Client: The target is a four helix bundle protein from a Chloroflexota bacterium.

Target sequence: MAEKRMVPGKKDVPYDLRERTFLYSVWAIKWVRTLPRDLATQIAARQFLESATSVGSNVEEADGADTQKDRVYKWTLSRKEAREARYWTRVICASGSDSTEGRALEQESTELVNILSALIRKGRSSLNAV

Starting nanobody, numbered sequentially: QVQLQESGGGLVQAGGSLRLSCAKSGRTSGPFAVGWFRQAPGKEREFVAAIIWISGITNYADSVKGRFTILRDKGMNTAYLQMNSLEPEDTAVYYCAANIFDDDAAGYKYFWGQGTQVTVSS

In silico complex, binder last:
């Protein structure tokens, strides 16, 4: 059977990690816009957004890498940013902005850490093969 | 190995309702998205509805908007398609599909169920 794409609003867009991290960045932006405007919340939100959007930008750089070594390195940077975004999501939720959407974003960042860990593990294994 | 199993199809009168289920078994990774497609005899398979698993964002084909609702239960690893106000033109085999990251392959794979027949009589 021919494979069908399931991404909302995009019939022919490839459905892979690049699309997932792109949608995560868009979601991060939308969520930050719903948060309270007080100084403390906005400082935490800025940290979250910088990390969350860097997950996808590093995945894009890995896709364009010239070597497998550089690809794995960019994946490690992406995973670092996903872990940081997860931390800031937890901070925002625990400090007076708890929400179902924030908890779902924390879950998504956890999934991204797991996905990137699998990619890094596989990539390192192929670099060590003789 | 990931397996998708549809259930809940059958024969129903026009104007009636059915709920389809799609249970995922196998690996513990959650899907990125789950969707429903349908294929009537002699026609190409067409998109019906999809849900982004974690965010819950949904998308529907124009022909089913307002009548069909896609739902998921993350705890039961199950997606549902609630079909209301069924019409004879909804008669088709309905397929569940999921886009899932496979840890062993370190990549995304697309999985399809075997399909469940929905027949709407006038």
């Amino acid at each position: 059977m021919a494979e069908k794409r399931m991404v909302p609003g995009k019939k022919d867009v490839p459905y892979d990690l690049r699309e997932r991290t792109f949608l995560y960045s868009v979601w991060a932006i939308k969520w930050v816009r719903t948060l309270p405007r007080d100084l403390a919340t906005q400082i935490a939100a800025r940290q979250f957004l910088e990390s969350a959007t860097s997950v996808g930008s590093n995945v894009e750089e890995a896709d364009g890498a010239d070597t497998q070594k550089d690809r794995v390195y960019k994946w490690t940077l992406s995973r670092k940013e996903a872990r940081e975004a997860r931390y800031w999501t937890r901070v925002i939720c625990a400090s007076g902005s708890d929400s179902t959407e924030g908890r779902a974003l924390e879950q998504e960042s956890t999934e991204l850490v797991n996905i990137l860990s699998a990619l890094i593990r596989k990539g390192r294994s192929s670099l060590n093969a003789v | 190995q990931v397996q998708l199993q549809e259930s809940g199809g059958g024969l129903v009168q026009a104007g009636g309702s059915l709920r389809l289920s799609c249970a995922k078994s196998g690996r513990t990774s959650g899907p990125f998205a789950v969707g429903w497609f349908r294929q009537a005899p002699g026609k190409e398979r067409e998109f019906v509805a999809a849900i982004i698993w974690i965010s819950g964002i949904t998308n529907y084909a124009d022909s089913v908007k307002g009548r069909f609702t896609i739902l998921r239960d993350k705890g039961m690893n199950t997606a549902y398609l609630q079909m209301n106000s069924l019409e004879p033109e909804d008669t088709a085999v309905y397929y569940c599909a999921a886009n899932i990251f496979d840890d062993d392959a370190a990549g995304y794979k697309y999985f399809w169920g075997q399909g469940t027949q929905v027949t709407v009589s006038s």

Consultant: All structures and binding effects here are computed and would need confirming by experiment.

Client: What does the first trial, S29L, N99R and D103L in the nanobody, do?

Consultant: It is expected to enhance affinity, and becomes the baseline. Ser29 had no steady partner, whereas Leu29 rests against the target's Glu111 and Ile115. Arg99 trades contact with target Tyr15 for a salt bridge to Asp16, and Leu103 settles against target Asn114. The leucines plausibly bury more helix surface, but no swap can take sole credit.

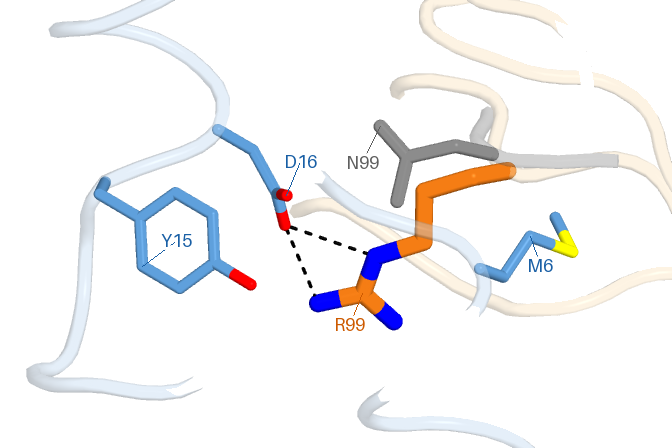
N99R near target Met6, Tyr15 and Asp16, with the old side chain gray, the new orange and target residues blue. In every panel, a dashed line is a polar contact in that particular model; the text goes by what most predictions agree on, which may be fewer bonds.

Client: What about I52L, A106L and Y110F?

Consultant: Expect a much weaker binder, with no reliable placement on the target. Ala106 sat against the target's Ala118 and Lys122, where leucine may be too bulky, though the cause is unresolved.

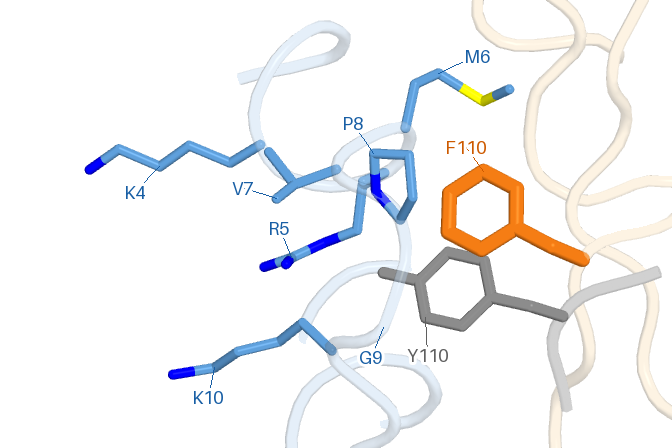
Y110F beside target residues Lys4 through Lys10.

Client: And A33M with I52P?

Consultant: These are expected to reduce affinity sharply, leaving no dependable bound structure. Both original residues only grazed the target, so lost contacts explain little. Proline might distort the start of CDR2.

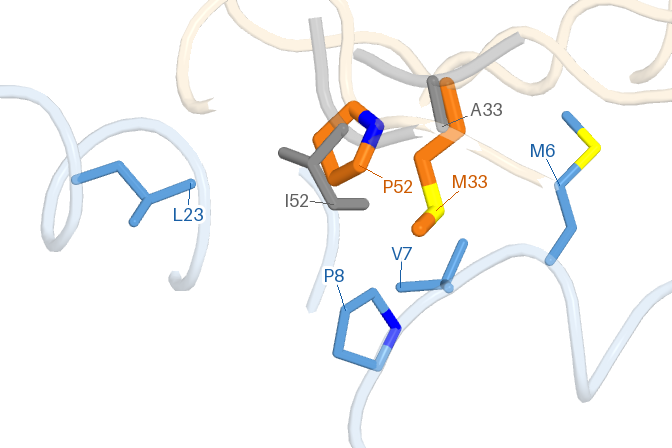
I52P and A33M laid onto the baseline pose, near target Met6, Val7, Pro8 and Leu23.

Client: How do L29I, V34T and F101V fare?

Consultant: The variant is expected to be a far weaker binder. Ile29 keeps leucine's partners, and Thr34 stays peripheral. In CDR3, Phe101 covered the target's Ile115, Ala118 and Leu119, but valine reaches only Ile115 and Val13, probably underfilling that hydrophobic patch.

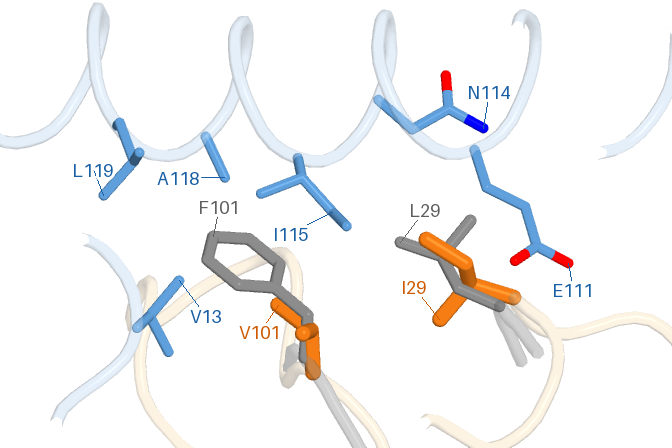
L29I and F101V with target Val13, Glu111, Ile115, Ala118 and Leu119.

Client: What happens with G30S and Y110V?

Consultant: A stronger binder is expected, and both swaps join the baseline. Ser30 keeps glycine's backbone hydrogen bonds to the target's Arg20 and Glu111, and its hydroxyl adds another to Glu111. Val110 gives up tyrosine's contact with target Met6. The added bond is an appealing explanation, though untested alone.

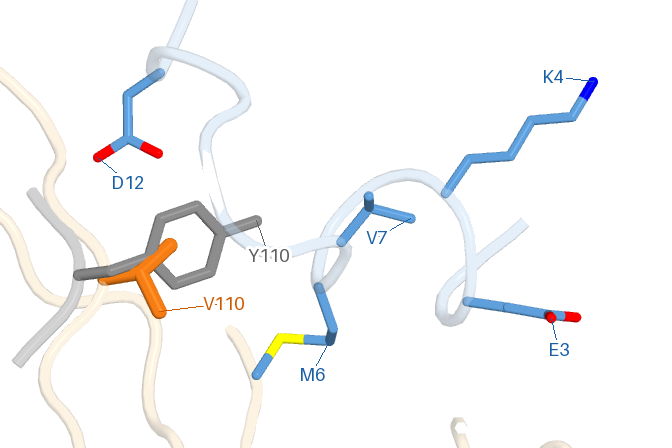
Y110V near target Glu3, Lys4, Met6, Val7 and Asp12.

Client: Suppose a trial makes Y108N and K109R?

Consultant: That is expected to reduce affinity greatly, and no convincing complex emerges. Tyr108 lay against the target's Asp16 and Leu17 and hydrogen-bonded to Arg20, while Lys109 had no lasting contact. This trial cannot separate their effects.

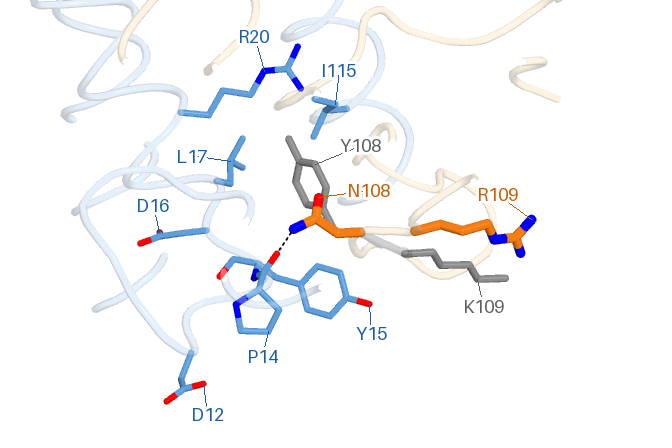
Y108N and K109R near target Tyr15, Asp16, Leu17 and Arg20.

Client: What of S30L and R99Q?

Consultant: Together they are expected to make a much weaker binder. Leu30 touches the target's Gln107 and Glu111, but loses the hydroxyl bond to Glu111 and the backbone bond to Arg20. Gln99 forfeits the salt bridge to target Asp16. Either loss could contribute.

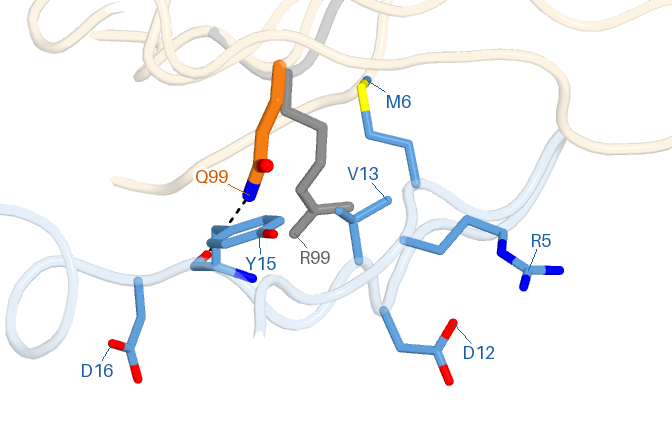
R99Q near target Met6, Tyr15 and Asp16.

Client: How about F32K and A98M?

Consultant: The expected result is a much weaker binder. Lys32 gains a salt bridge to the target's Glu19 but loses phenylalanine's contact with Arg20, and binder Tyr108 also lets go of Arg20. Met98 stays marginal. An exposed charge pair may be poor compensation for a ring's broad surface.

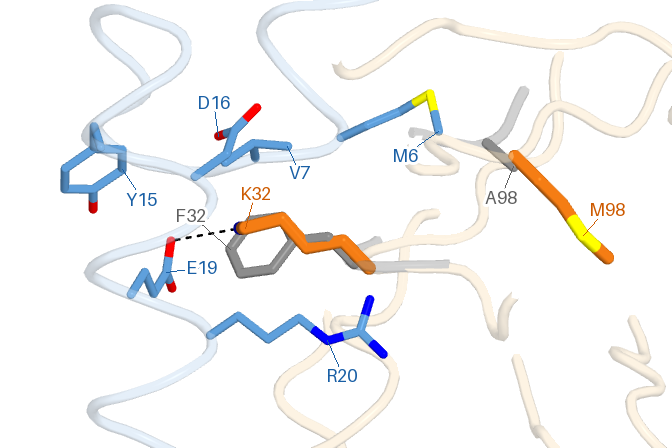
F32K and A98M with target Met6, Asp16, Glu19 and Arg20.

Client: And S30T with F101R?

Consultant: They are expected to reduce affinity steeply, with no trustworthy docking. Arginine brings charge to a position that faced the target's nonpolar Ile115 and Leu119, a likely mismatch. Threonine keeps a hydroxyl, though its branching could also interfere.

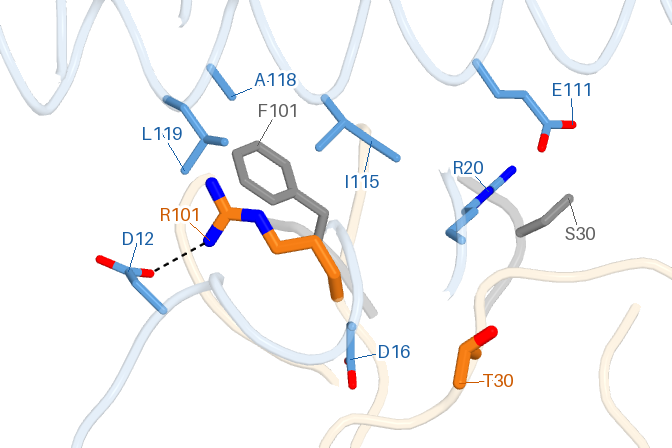
F101R and S30T near target Arg20, Glu111, Ile115 and Leu119.

Client: What do S30G, F32Y and L103P give?

Consultant: They are expected to give a far weaker binder. The nanobody shifts, and Gly30 loses serine's bonds to the target's Arg20 and Glu111. Tyr32 bonds to the backbone of target Asp12, while Pro103 meets Ala118 instead of Asn114. Binder Arg99 also loses its salt bridge, so the cost may be spread widely.

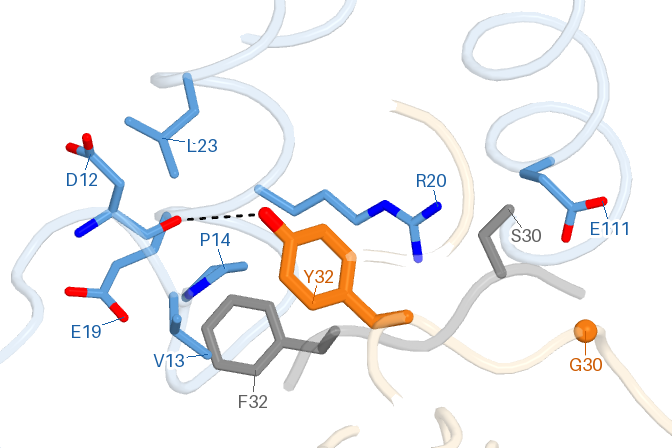
F32Y and S30G with target Asp12, Pro14, Arg20 and Glu111.

Client: What if D104E accompanies Y108N?

Consultant: Affinity is expected to stay about the same, so the baseline stands. Position 104 has no steady partner either way. Asn108 replaces tyrosine's contacts at target Leu17 and Arg20 with a hydrogen bond to Asp16. Tyrosine thus looks replaceable, suggesting that the earlier loss involved K109R or that particular pairing.

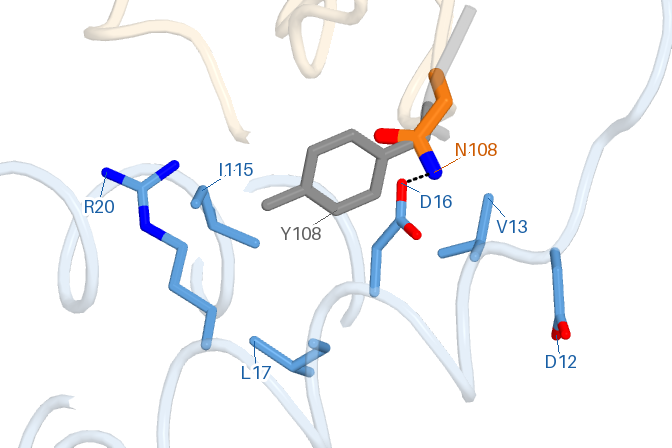
Y108N near target Asp16, Leu17 and Arg20.

Client: How does a trial of R99S and V110I turn out?

Consultant: It is expected to enhance affinity, and is the new baseline. Ser99 gives up the salt bridge to target Asp16, instead bonding to Pro14's backbone and touching Tyr15. Ile110 reaches target Asp12, Val13 and Tyr15, where valine had no steady contact. The pose shifts, bringing binder Phe32 and Ala33 against Pro14. A closer fit to this target loop seems to outweigh the salt bridge.

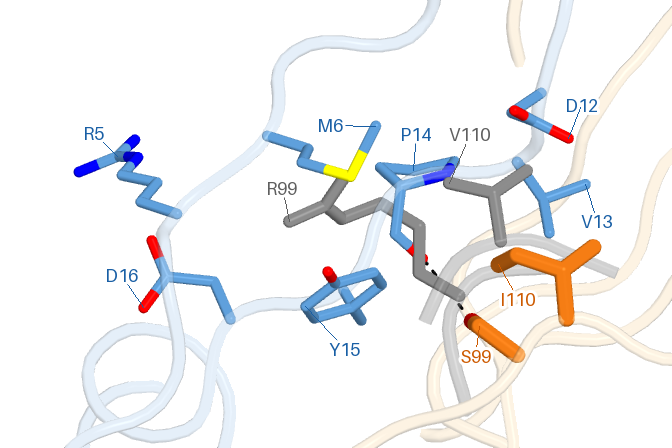
R99S and V110I with target Asp12, Val13, Pro14, Tyr15 and Asp16.

Client: What about S99I and F101K?

Consultant: A much weaker binder is expected, and its position on the target is uncertain. Isoleucine lacks the hydroxyl that bonded to target Pro14, and lysine puts charge where phenylalanine covered Ile115 and Leu119. Both are plausible causes.

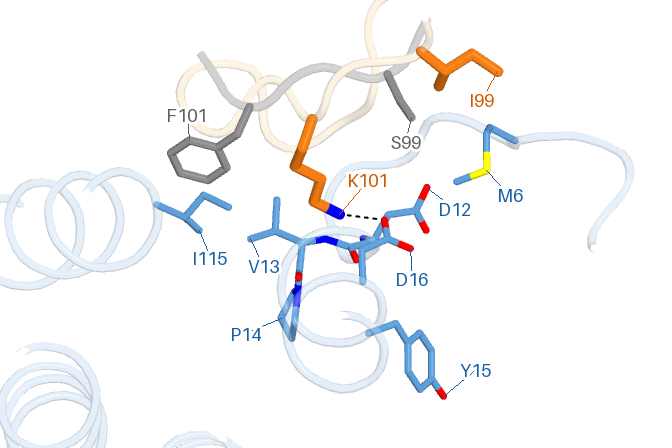
F101K and S99I near target Pro14, Tyr15 and Ile115.

Client: And S30D plus A33M?

Consultant: This pair is expected to reduce affinity substantially. Asp30 replaces serine's hydrogen bonds with a negative charge beside the target's Glu111, probably causing repulsion. Met33 adds contact with target Val13, but the pose moves and binder Leu29 leaves Glu111 and Ile115.

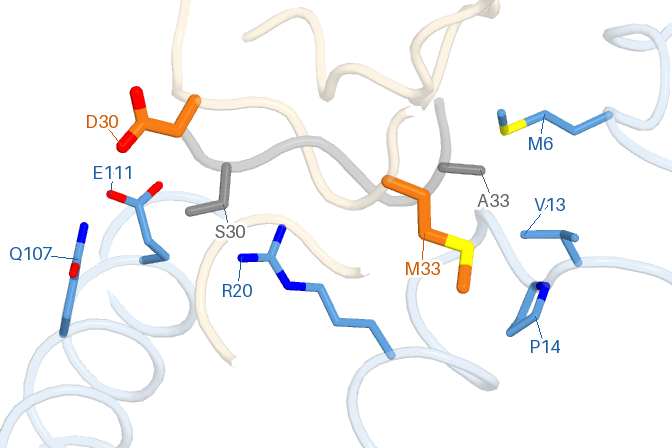
S30D and A33M with target Val13, Pro14, Arg20 and Glu111.

Client: What comes of I54V and I110L?

Consultant: Though conservative, they are expected to yield a far weaker binder. The shorter Val54 keeps the target's Trp27 but loses Leu23 and Glu108. Leu110 leaves target Asp12, Val13 and Tyr15 as the nanobody shifts. Side-chain length and branching appear to matter beyond hydrophobicity.

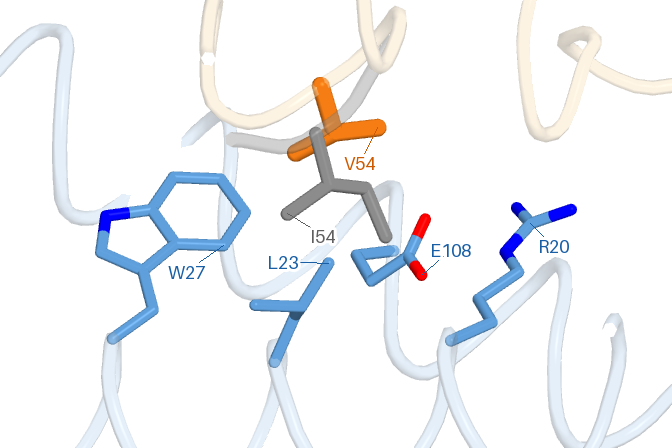
I54V with target Arg20, Leu23, Trp27 and Glu108.

Client: How do F101L, G107V and Y108H compare?

Consultant: They are expected to reduce affinity heavily. Leu101 holds the target's Ile115 but loses Leu119, and Val107 finds no partner. His108 bonds to target Tyr15 and Arg20, yet the pose shifts and binder Leu29 disengages. The new bonds apparently cannot offset the lost packing.

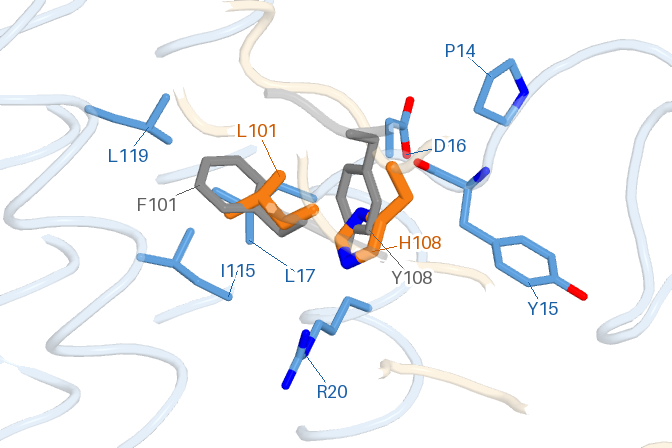
Y108H and F101L with target Tyr15, Arg20, Ile115 and Leu119.

Client: Which design comes out best overall?

Consultant: The baseline formed by R99S and V110I, which is expected to be a much stronger binder than the start and has a confidently modelled interface. Relative to the start, it carries S29L, G30S, N99S, D103L and Y110I.

Its sequence: QVQLQESGGGLVQAGGSLRLSCAKSGRTLSPFAVGWFRQAPGKEREFVAAIIWISGITNYADSVKGRFTILRDKGMNTAYLQMNSLEPEDTAVYYCAASIFDLDAAGYKIFWGQGTQVTVSS

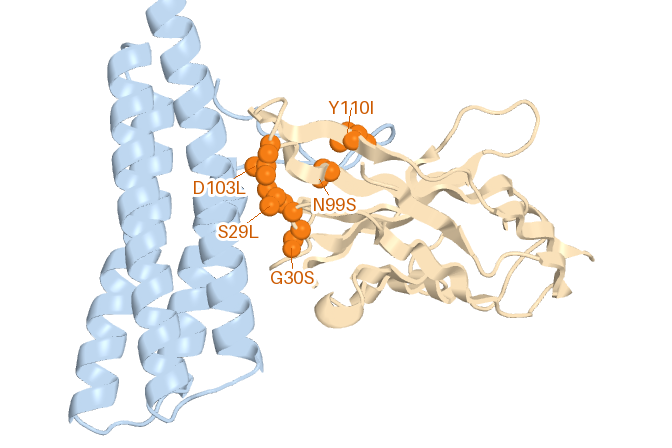
The final complex, with the target pale blue, the binder pale orange and changed side chains as orange spheres.

Client: What does this target want from a binder?

Consultant: The predictions favor hydrophobic cover for its helices: binder Phe101 over Ile115 and Leu119, Leu29 by Glu111 and Ile115, Leu103 at Asn114, and Ile54 across Leu23 and Trp27. They also favor a close fit along the target's Lys10 to Tyr15 loop, supplied by binder Ile110, Phe32, Ala33 and the framework's Phe37 and Phe47. Small hydrogen-bonding side chains suit binder positions 30 and 99, facing target Glu111 and the Pro14 backbone, while 108 appears more tolerant.

They disfavor smaller or charged residues at binder position 101, an acid at 30, a bulky residue at 33 and trading the ring at 32 for a salt bridge. Since every trial combined swaps, these preferences remain inferences.